An acidic surface interrupted by hydrophobic side chains poses a double problem for a binder: carboxylates are costly to take out of water without polar partners, while the nonpolar groups between them call for a close-fitting cover. The nucleoid-associated protein KVU_0418 presents such a site, here to an antibody Fv. All structures and binding effects described are computed estimates that only experiment could confirm.

Target sequence: MFKGMGGLGDMAKMMKTAQDMQEKMQRLQEDLENTVVEGQSGAGLVRVSVTAKGEIRALSIDPSILVASEKEVVEDLILAAIRDGQSRAAERSAQETRRMADGLGLPPDFKLPF

Starting Fv: VH: QVQLQQPGSELVRPGASVKLSCKASGYNLTDQLEHWVKQRPGQGLEWIGNIYPRRDKINYNEKFKRKATLTVDTSSNTAYMELSSLTSEDSAVYFCTVFALLYWGQGTSVTVSS VL: DVVMTQTPLSLPVSLGDQASISCRSSQSLVDSGGNNYLHWYLQKPGQSPKLLIYKASNRESGVPDRFSGSGSGTDFTLKISRVEAEDLGVYFCSQDLQTSITFGGGTKLEIK

This is the structural model for those sequences.
Amino acid sequence: MFKGMGGLGDMAKMMKTAQDMQEKMQRLQEDLENTVVEGQSGAGLVRVSVTAKGEIRALSIDPSILVASEKEVVEDLILAAIRDGQSRAAERSAQETRRMADGLGLPPDFKLPF
Amino acid sequence: QVQLQQPGSELVRPGASVKLSCKASGYNLTDQLEHWVKQRPGQGLEWIGNIYPRRDKINYNEKFKRKATLTVDTSSNTAYMELSSLTSEDSAVYFCTVFALLYWGQGTSVTVSS
Amino acid sequence: DVVMTQTPLSLPVSLGDQASISCRSSQSLVDSGGNNYLHWYLQKPGQSPKLLIYKASNRESGVPDRFSGSGSGTDFTLKISRVEAEDLGVYFCSQDLQTSITFGGGTKLEIK
């Protein structure tokens, strides 16, 4: 692509392409920070909100199971909901990253630097 | 949808044993405390015990420690209770229940014939 | 074990009446956080028990607001403000503060 670059027009095209990539990368980061997925466990009685960047934002537990005799079960359900939410966040992040890479014309196996 | 499926009735001889089943759907039995409750005709409810397969924990009401044996089959998502040395006092409806006694099976009526 | 004593054993009513059921425990059911581990169930004829009230005063999802629970420590009350035909059956209190769960003896709500 840069073969034969010898004029100001070729340099201007390369600079515009670099600016387009930078803008799309910034958009991706903003989109991932603002995208929330939900993990769950215990037939939906425990729920966790996770951003596509992996930040845990919220935990919700149905109060009917918050009893002393169920303590160990609730602890295990929280961990399971977190694992589910993080898995869904990673899937969503990979999907959005692939969508941006396709828009830039990058090969499917190209790894972005972040 | 959480559901617990139990056979409707069992007829057994005095001195024999019976193994009652409780097939769970809508959740993974491994991840919950599964409880068993006895109800004799014209009498109240008695908690028999519970089993938590994920942590290999079984708790019995002292009254039932030598009467009941709780097991699970995780491949079929089914909990079992075996009652031994049956007498007329064991004639009752036996329920399985889960999620801090929120969801209940329909119960199995056990009749110990004289 | 925690002994749970319910009164009355039988409560005949007319439809539309207010009903009140008492449950007393042999030891306090409140934890260090102020929660009372006392629950109320209704068992209709031929059915399994169904949760009505958890932790003394909280209605389970789908339970009509004519049901209310109150009390703390060792004395608890379930009230039905206007009894309907669907409310007939046996009411049980339970405790699960301890690993060994115990139930009250039941109160049969029936038509006079």
């Amino acid at each position: 692509m840069f073969k034969g670059m010898g004029g100001l027009g070729d340099m201007a095209k390369m600079m515009k392409t670099a600016q387009d990539m930078q803008e799309k990368m910034q958009r991706l980061q903003e989109d991932l920070e603002n995208t929330v997925v939900e993990g769950q466990s215990g037939a939906g009685l425990v729920r966790v909100s996770v951003t596509a960047k992996g930040e845990i934002r919220a935990l919700s537990i149905d109060p009917s199971i918050l009893v002393a005799s169920e303590k160990e079960v609730v602890e295990d359900l929280i961990l399971a909901a977190i694992r589910d939410g993080q898995s869904r966040a990673a899937e969503r992040s990979a999907q959005e990253t692939r969508r941006m890479a396709d828009g830039l014309g990058l090969p499917p196996d190209f790894k972005l630097p972040f | 949808q959480v559901q617990l499926q139990q056979p409707g009735s069992e007829l057994v001889r005095p001195g024999a044993s019976v193994k009652l089943s409780c097939k769970a759907s809508g959740y993974n039995l491994t991840d919950q405390l599964e409880h068993w409750v006895k109800q004799r005709p014209g009498q109240g409810l008695e908690w028999i015990g519970n089993i938590y397969p994920r942590r290999d924990k079984i708790n019995y009401n002292e009254k039932f420690k030598r009467k009941a044996t709780l097991t699970v089959d995780t491949s079929s998502n089914t909990a079992y209770m075996e009652l031994s040395s049956l007498t007329s006092e064991d004639s009752a409806v036996y329920f399985c229940t889960v999620f801090a006694l929120l969801y209940w099976g329909q119960g199995t009526s056990v009749t110990v014939s004289s | 074990d925690v002994v749970m004593t319910q009164t009355p054993l039988s409560l005949p009513v007319s439809l539309g009446d207010q009903a009140s059921i008492s449950c007393r425990s042999s030891q306090s059911l409140v934890d260090s956080g102020g929660n009372n581990y006392l629950h109320w169930y209704l068992q209709k004829p031929g059915q399994s028990p169904k949760l009505l009230i958890y932790k003394a005063s909280n209605r389970e999802s789908g339970v009509p607001d004519r049901f209310s629970g109150s009390g703390s420590g060792t004395d608890f009350t379930l009230k039905i403000s206007r009894v309907e035909a669907e409310d007939l059956g046996v009411y049980f209190c339970s405790q699960d503060l301890q690993t060994s769960i115990t139930f009250g003896g039941g109160t049969k709500l029936e038509i006079k």

Numbering is sequential along each chain, with no antibody scheme applied. Binder residues are marked heavy or light, and all others belong to the target.

In the starting model, heavy Y52, R54, R55 and K57 face a helix bearing the target's E72, E75 and D76. Heavy L33 lies against E70 and V73, heavy H35 hydrogen-bonds to E70, and heavy F99 covers G42, L45 and I65. The light chain follows the stretch from P63 to V67. Each trial mutates the baseline, meaning the best design so far, and is compared with it.

In the first trial, predicted binding is impaired under heavy L33Y with light K55L. The mutations replace the leucine against E70 and V73 and the lysine that hydrogen-bonds to the backbone of L66. The variant has no reliable modelled pose, so its contacts are unknown and neither mutation can be singled out.

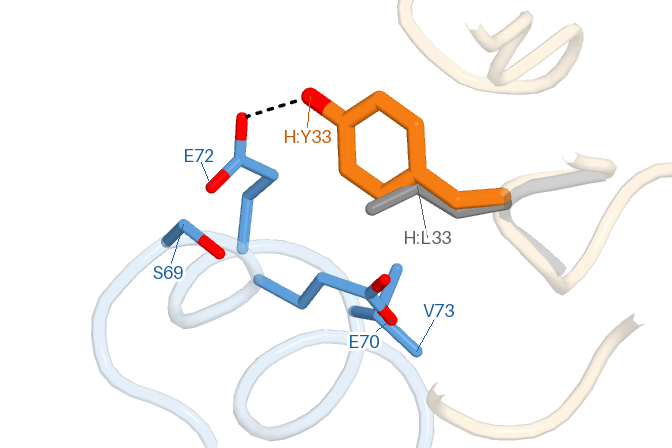
Heavy L33Y beside target E70, E72 and V73, with the old side chain in gray, the new one in orange and target residues in blue. Throughout, dashed lines are the polar contacts of just the one model drawn; the text counts only contacts that most of the models share.

Combining heavy L33W with light L97K sharply decreases predicted affinity. Light L97 only grazes A68 in the baseline, and again no trustworthy pose emerges. A large ring at heavy 33 may crowd E70 and V73, although both aromatic replacements come with a second mutation.

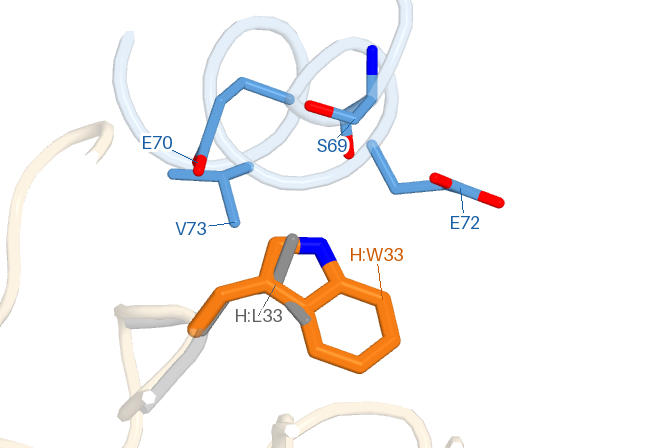
Heavy L33W beside target S69, E70, E72 and V73.

For binding to the target, heavy Q32S is predicted to be beneficial. The glutamine brushes G42, V73 and L77, whereas serine brushes only V73. Elsewhere, heavy Y52 settles against D76, heavy F99 leaves I65, and heavy R54 approaches the like-charged R83. These mixed shifts offer no clear explanation, though a smaller residue may let its neighbors seat better. Heavy Q32S enters the baseline.

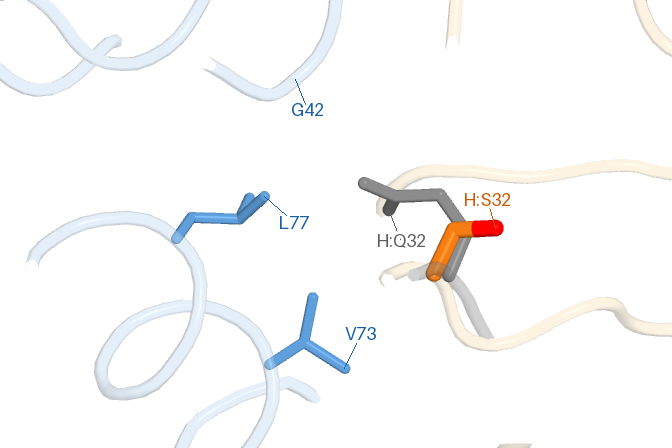
Heavy Q32S with target G42, V73 and L77.

With heavy Y52N and light Y37K in place, computed binding is far weaker than for the baseline. Heavy Y52 spans E72, V73 and D76 and hydrogen-bonds to D76, while the short asparagine hardly reaches E72 and V73. Light K37 meets V67, where the tyrosine met A68. Heavy R54 gains a salt bridge to D76, but this apparently cannot make up for the two lost rings.

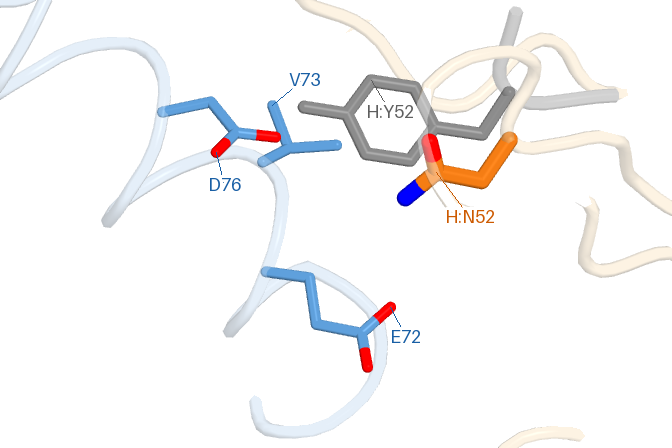
Heavy Y52N with target E72, V73 and D76.

Predicted binding is improved under heavy D31Y with light I101Y. Heavy D31 only skims V73 and L77, whereas the tyrosine rests against D76, and its arrival removes a negative charge near an acidic helix. Light I101 has no persistent contact, but light Y101 reaches S69 and hydrogen-bonds to it. Either mutation could account for the gain, and both are carried forward.

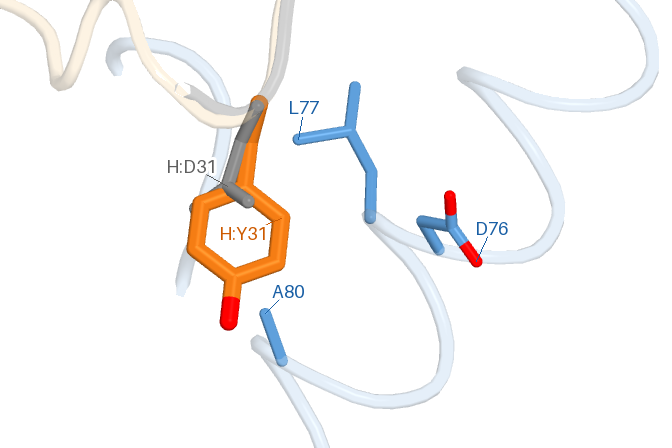
Heavy D31Y with target D76, L77 and A80.

The heavy A100G mutation decreases the binder's expected affinity. The backbone hydrogen bond to E70 survives, but packing against E70 disappears with the methyl group. Heavy K57 and light K55 also lose their packing against E72 and L66, respectively. Glycine probably leaves a small gap and may loosen the loop.

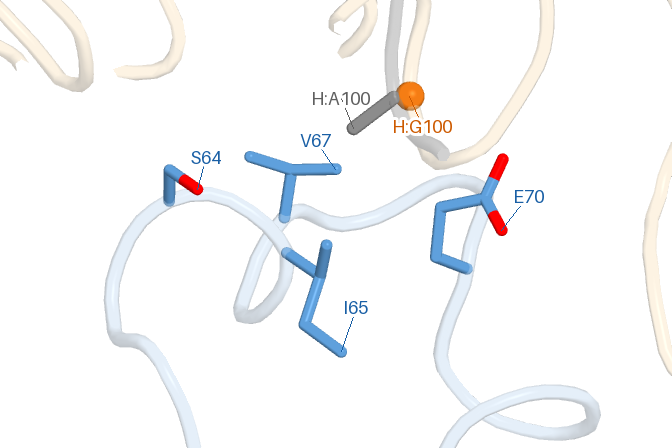
Heavy A100G with target S64, I65, V67 and E70.

For modelled binding, heavy G26D with heavy Y31R is essentially inconsequential. Heavy position 26 remains at the fringe of A43. Heavy R31 lies along L77 and A80, trading away the tyrosine's contact with D76, while heavy R54 gains a salt bridge to that aspartate. One set of contacts seems to substitute for another, and the baseline stays as it is.

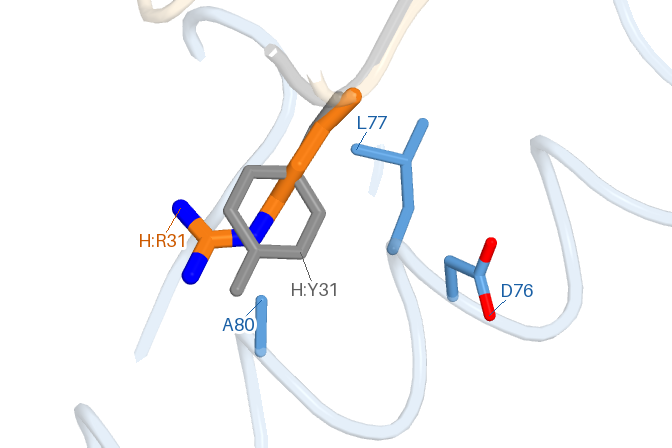
Heavy Y31R with target D76, L77 and A80.

With heavy L33I and heavy R55H in place, predicted binding is weaker than for the baseline. Heavy R55 forms salt bridges with E72, E75 and D76. Histidine, shorter and mostly neutral, still touches E72 but offers only a hydrogen bond to D76 in their place. The isoleucine keeps V73 and loses E70, and the bond from heavy H35 to E70 also goes. Poorer pairing of the target's carboxylates is the likely cost.

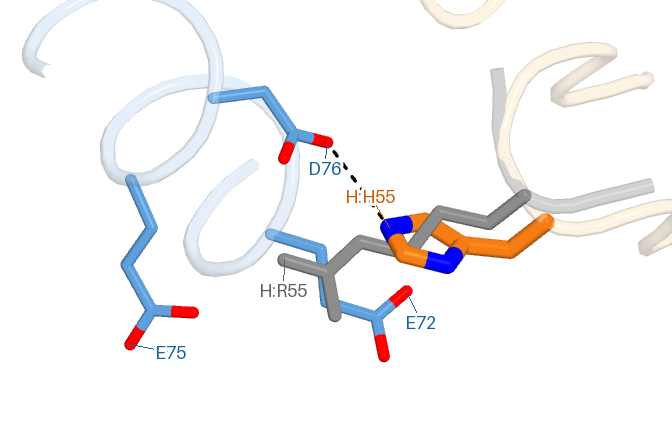
Heavy R55H with target E72, E75 and D76.

Under light Y37R, computed binding is severely impaired. The tyrosine covers V67 and A68, while arginine retains only V67. Packing also falls away between light K55 and L66, light D96 and V67, and light Y101 and S69. Acidic as the site is, this stretch of loop is uncharged, and it appears to suit an aromatic face better than a flexible cation. The earlier variant containing light Y37K fits that reading.

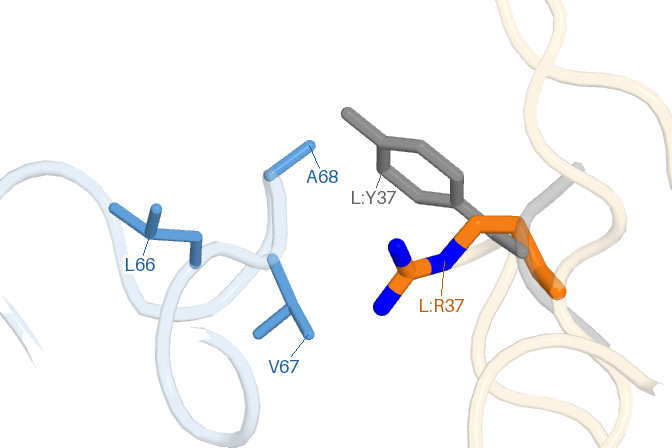
Light Y37R with target L66, V67 and A68.

Together, heavy R54K and heavy F99V decrease predicted affinity. The lysine sits more firmly against D76 than the arginine does, but the valine holds only L45, where phenylalanine also covers G42. Heavy Y27 picks up G42 and L45, yet heavy L102 loses L45 and heavy H35 loses its bond to E70. An underfilled hydrophobic patch is a plausible cause, though the trial does not separate the mutations.

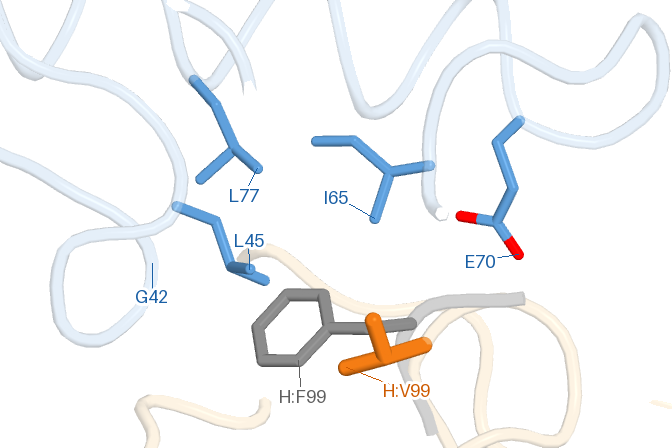
Heavy F99V with target G42, L45, I65, E70 and L77.

The pairing of heavy F99L with heavy L102T is computed to be very harmful to binding. Heavy L99 contacts L45 and I65 but gives up G42, and heavy T102 abandons L45 for a glancing contact with S64. Heavy H35 again loses its hydrogen bond to E70. Shrinking both side chains probably strips too much nonpolar cover from around L45.

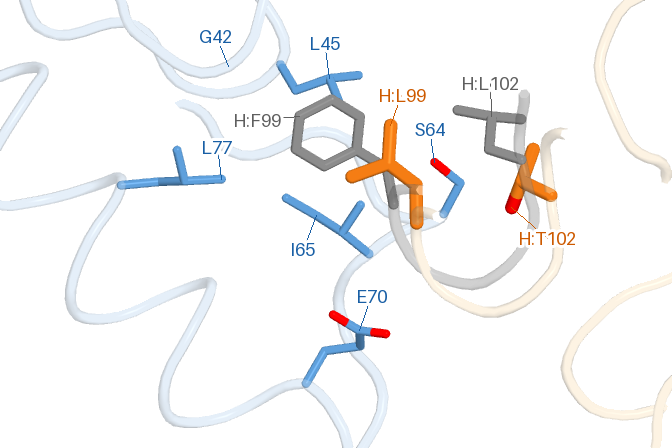
Heavy F99L and heavy L102T with target G42, L45, S64 and I65.

With heavy L33V in place, expected binding is weaker than for the baseline. Valine touches E70 and V73 just as leucine does, so the direct contacts do not explain the result. Nearby, however, heavy R55 loses its salt bridges to E72 and E75, while heavy R54 gains one to D76. The longer leucine may help hold the helix in register with these charges.

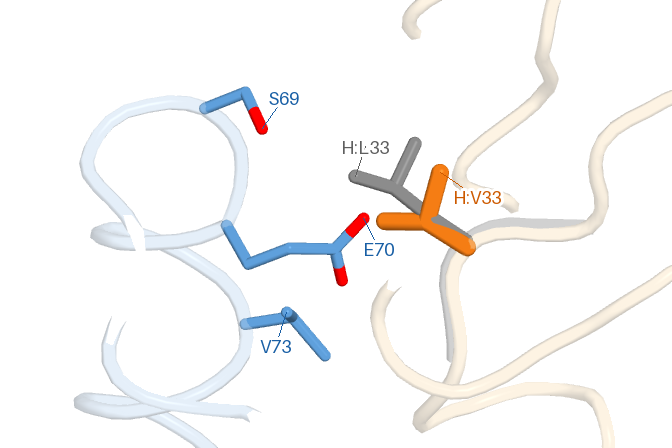
Heavy L33V with target S69, E70 and V73.

Modelled binding is impaired under heavy Y52W. Tryptophan lies across E72, V73 and D76 but does not reproduce the tyrosine's hydrogen bond to D76. Heavy R55 lets go of E72, and heavy Y31 of D76. Despite some new contacts elsewhere, the bigger ring seems to disturb an arrangement that the phenol fits.

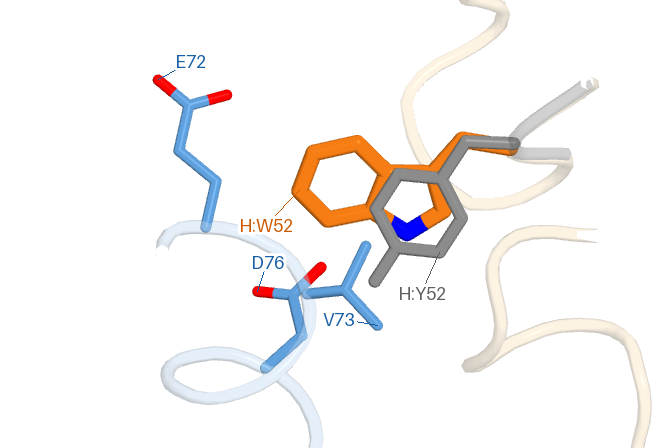
Heavy Y52W with target E72, V73 and D76.

Introducing heavy Y52T with heavy R55Q greatly decreases predicted affinity. Threonine lacks the ring and reach with which tyrosine engages E72, V73 and D76, and glutamine lacks the charge behind the arginine's salt bridges. No dependable pose is obtained, so a lost grip on the acidic helix remains an inference.

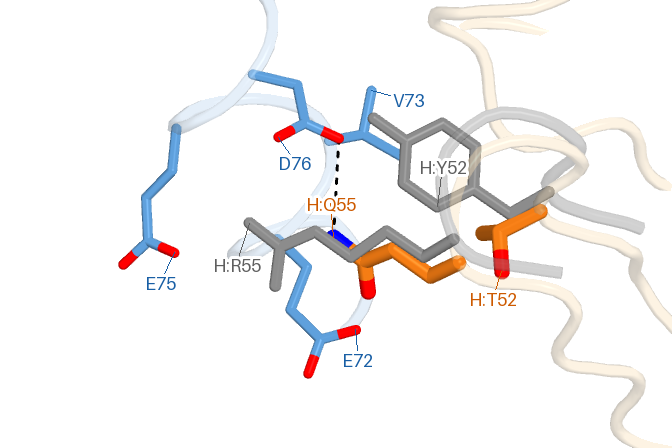
Heavy R55Q and heavy Y52T with target E72, V73, E75 and D76.

For binding to the target, heavy L33I with heavy Y52E is predicted to be very harmful. The pose is too uncertain to assign new contacts. Glutamate would put a negative charge where tyrosine meets E72 and D76, making repulsion plausible, and the isoleucine beside E70 and V73 may add a cost of its own.

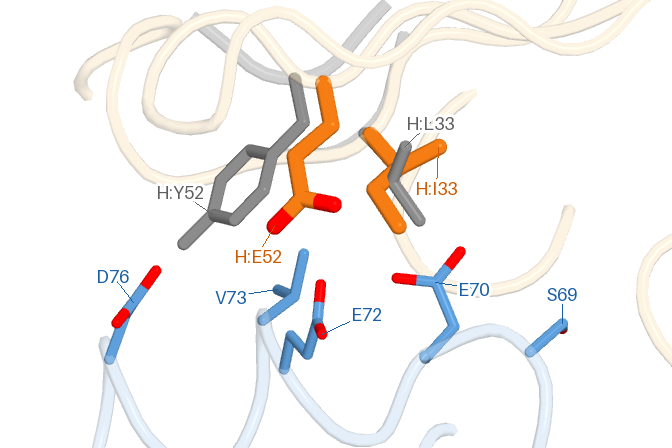
Heavy Y52E and heavy L33I with target E70, E72, V73 and D76.

With heavy S32Y and heavy F99W in place, computed binding is far weaker than for the baseline. Both mutations add bulk, one where serine just reaches V73 and the other where phenylalanine covers G42 and L45. Crowding is a reasonable guess, but there is no reliable pose against which to check it.

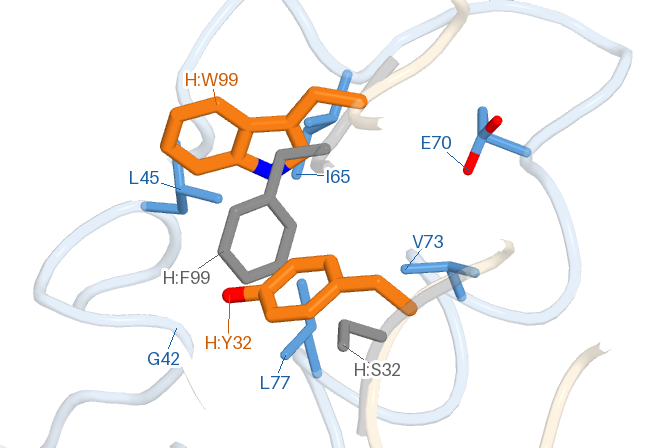
Heavy F99W and heavy S32Y with target G42, L45, V73 and L77.

Under heavy L29F with light E60Y, predicted binding is improved. Heavy position 29 makes no lasting target contact with either side chain. Light E60 sits close to the like-charged D62, whereas tyrosine hydrogen-bonds to D62 and lies against both it and S64. Turning a repulsion into an attraction is the most direct explanation, although an indirect effect of heavy F29 cannot be excluded, since heavy Y31 gains contact with L77 and heavy R54 a salt bridge to D76. Both mutations are kept.

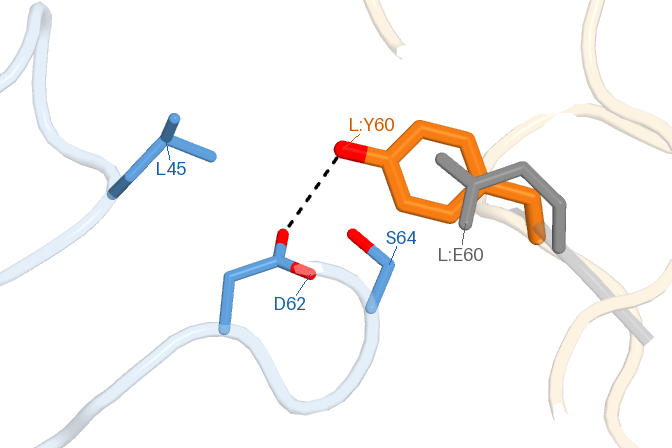
Light E60Y with target L45, D62 and S64.

The best design overall thus carries heavy L29F, D31Y and Q32S together with light E60Y and I101Y. It is predicted to bind far better than the starting Fv, and its interface is modelled with moderate confidence.

Final Fv: VH: QVQLQQPGSELVRPGASVKLSCKASGYNFTYSLEHWVKQRPGQGLEWIGNIYPRRDKINYNEKFKRKATLTVDTSSNTAYMELSSLTSEDSAVYFCTVFALLYWGQGTSVTVSS VL: DVVMTQTPLSLPVSLGDQASISCRSSQSLVDSGGNNYLHWYLQKPGQSPKLLIYKASNRYSGVPDRFSGSGSGTDFTLKISRVEAEDLGVYFCSQDLQTSYTFGGGTKLEIK

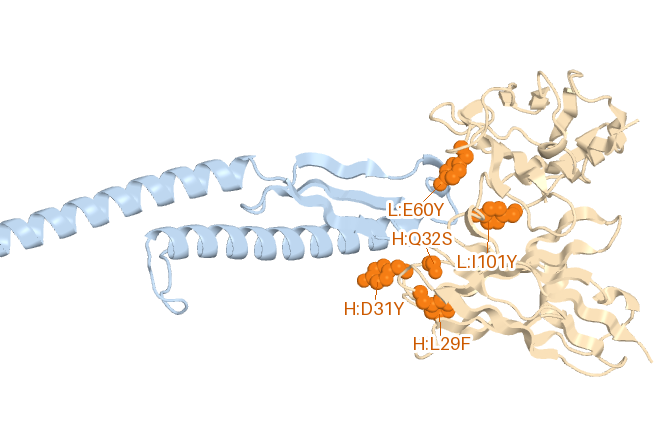
The whole final complex, with the target in pale blue, the binder in pale orange and side chains that differ from the start as orange spheres.

The predictions favor a binder that matches each part of this site separately. On the acidic helix, they favor arginine at heavy 55 to bridge E72, E75 and D76, and tyrosine at heavy 52 to combine packing with a hydrogen bond to D76. Around E70 they favor a close fit: leucine at heavy 33, alanine at heavy 100 and an undisturbed bond from heavy H35. The patch around L45 does best with heavy F99 and heavy L102, and V67 with tyrosine at light 37. A small serine is preferred at heavy 32. Tyrosines at heavy 31, light 60 and light 101 extend the interface, although each is supported only as part of a pair, and arginine may serve as well at heavy 31.

The same predictions argue against placing carboxylates near the target's own, resizing the closely fitted side chains, or setting a cation against the uncharged V67 and A68 merely because the surrounding surface is acidic.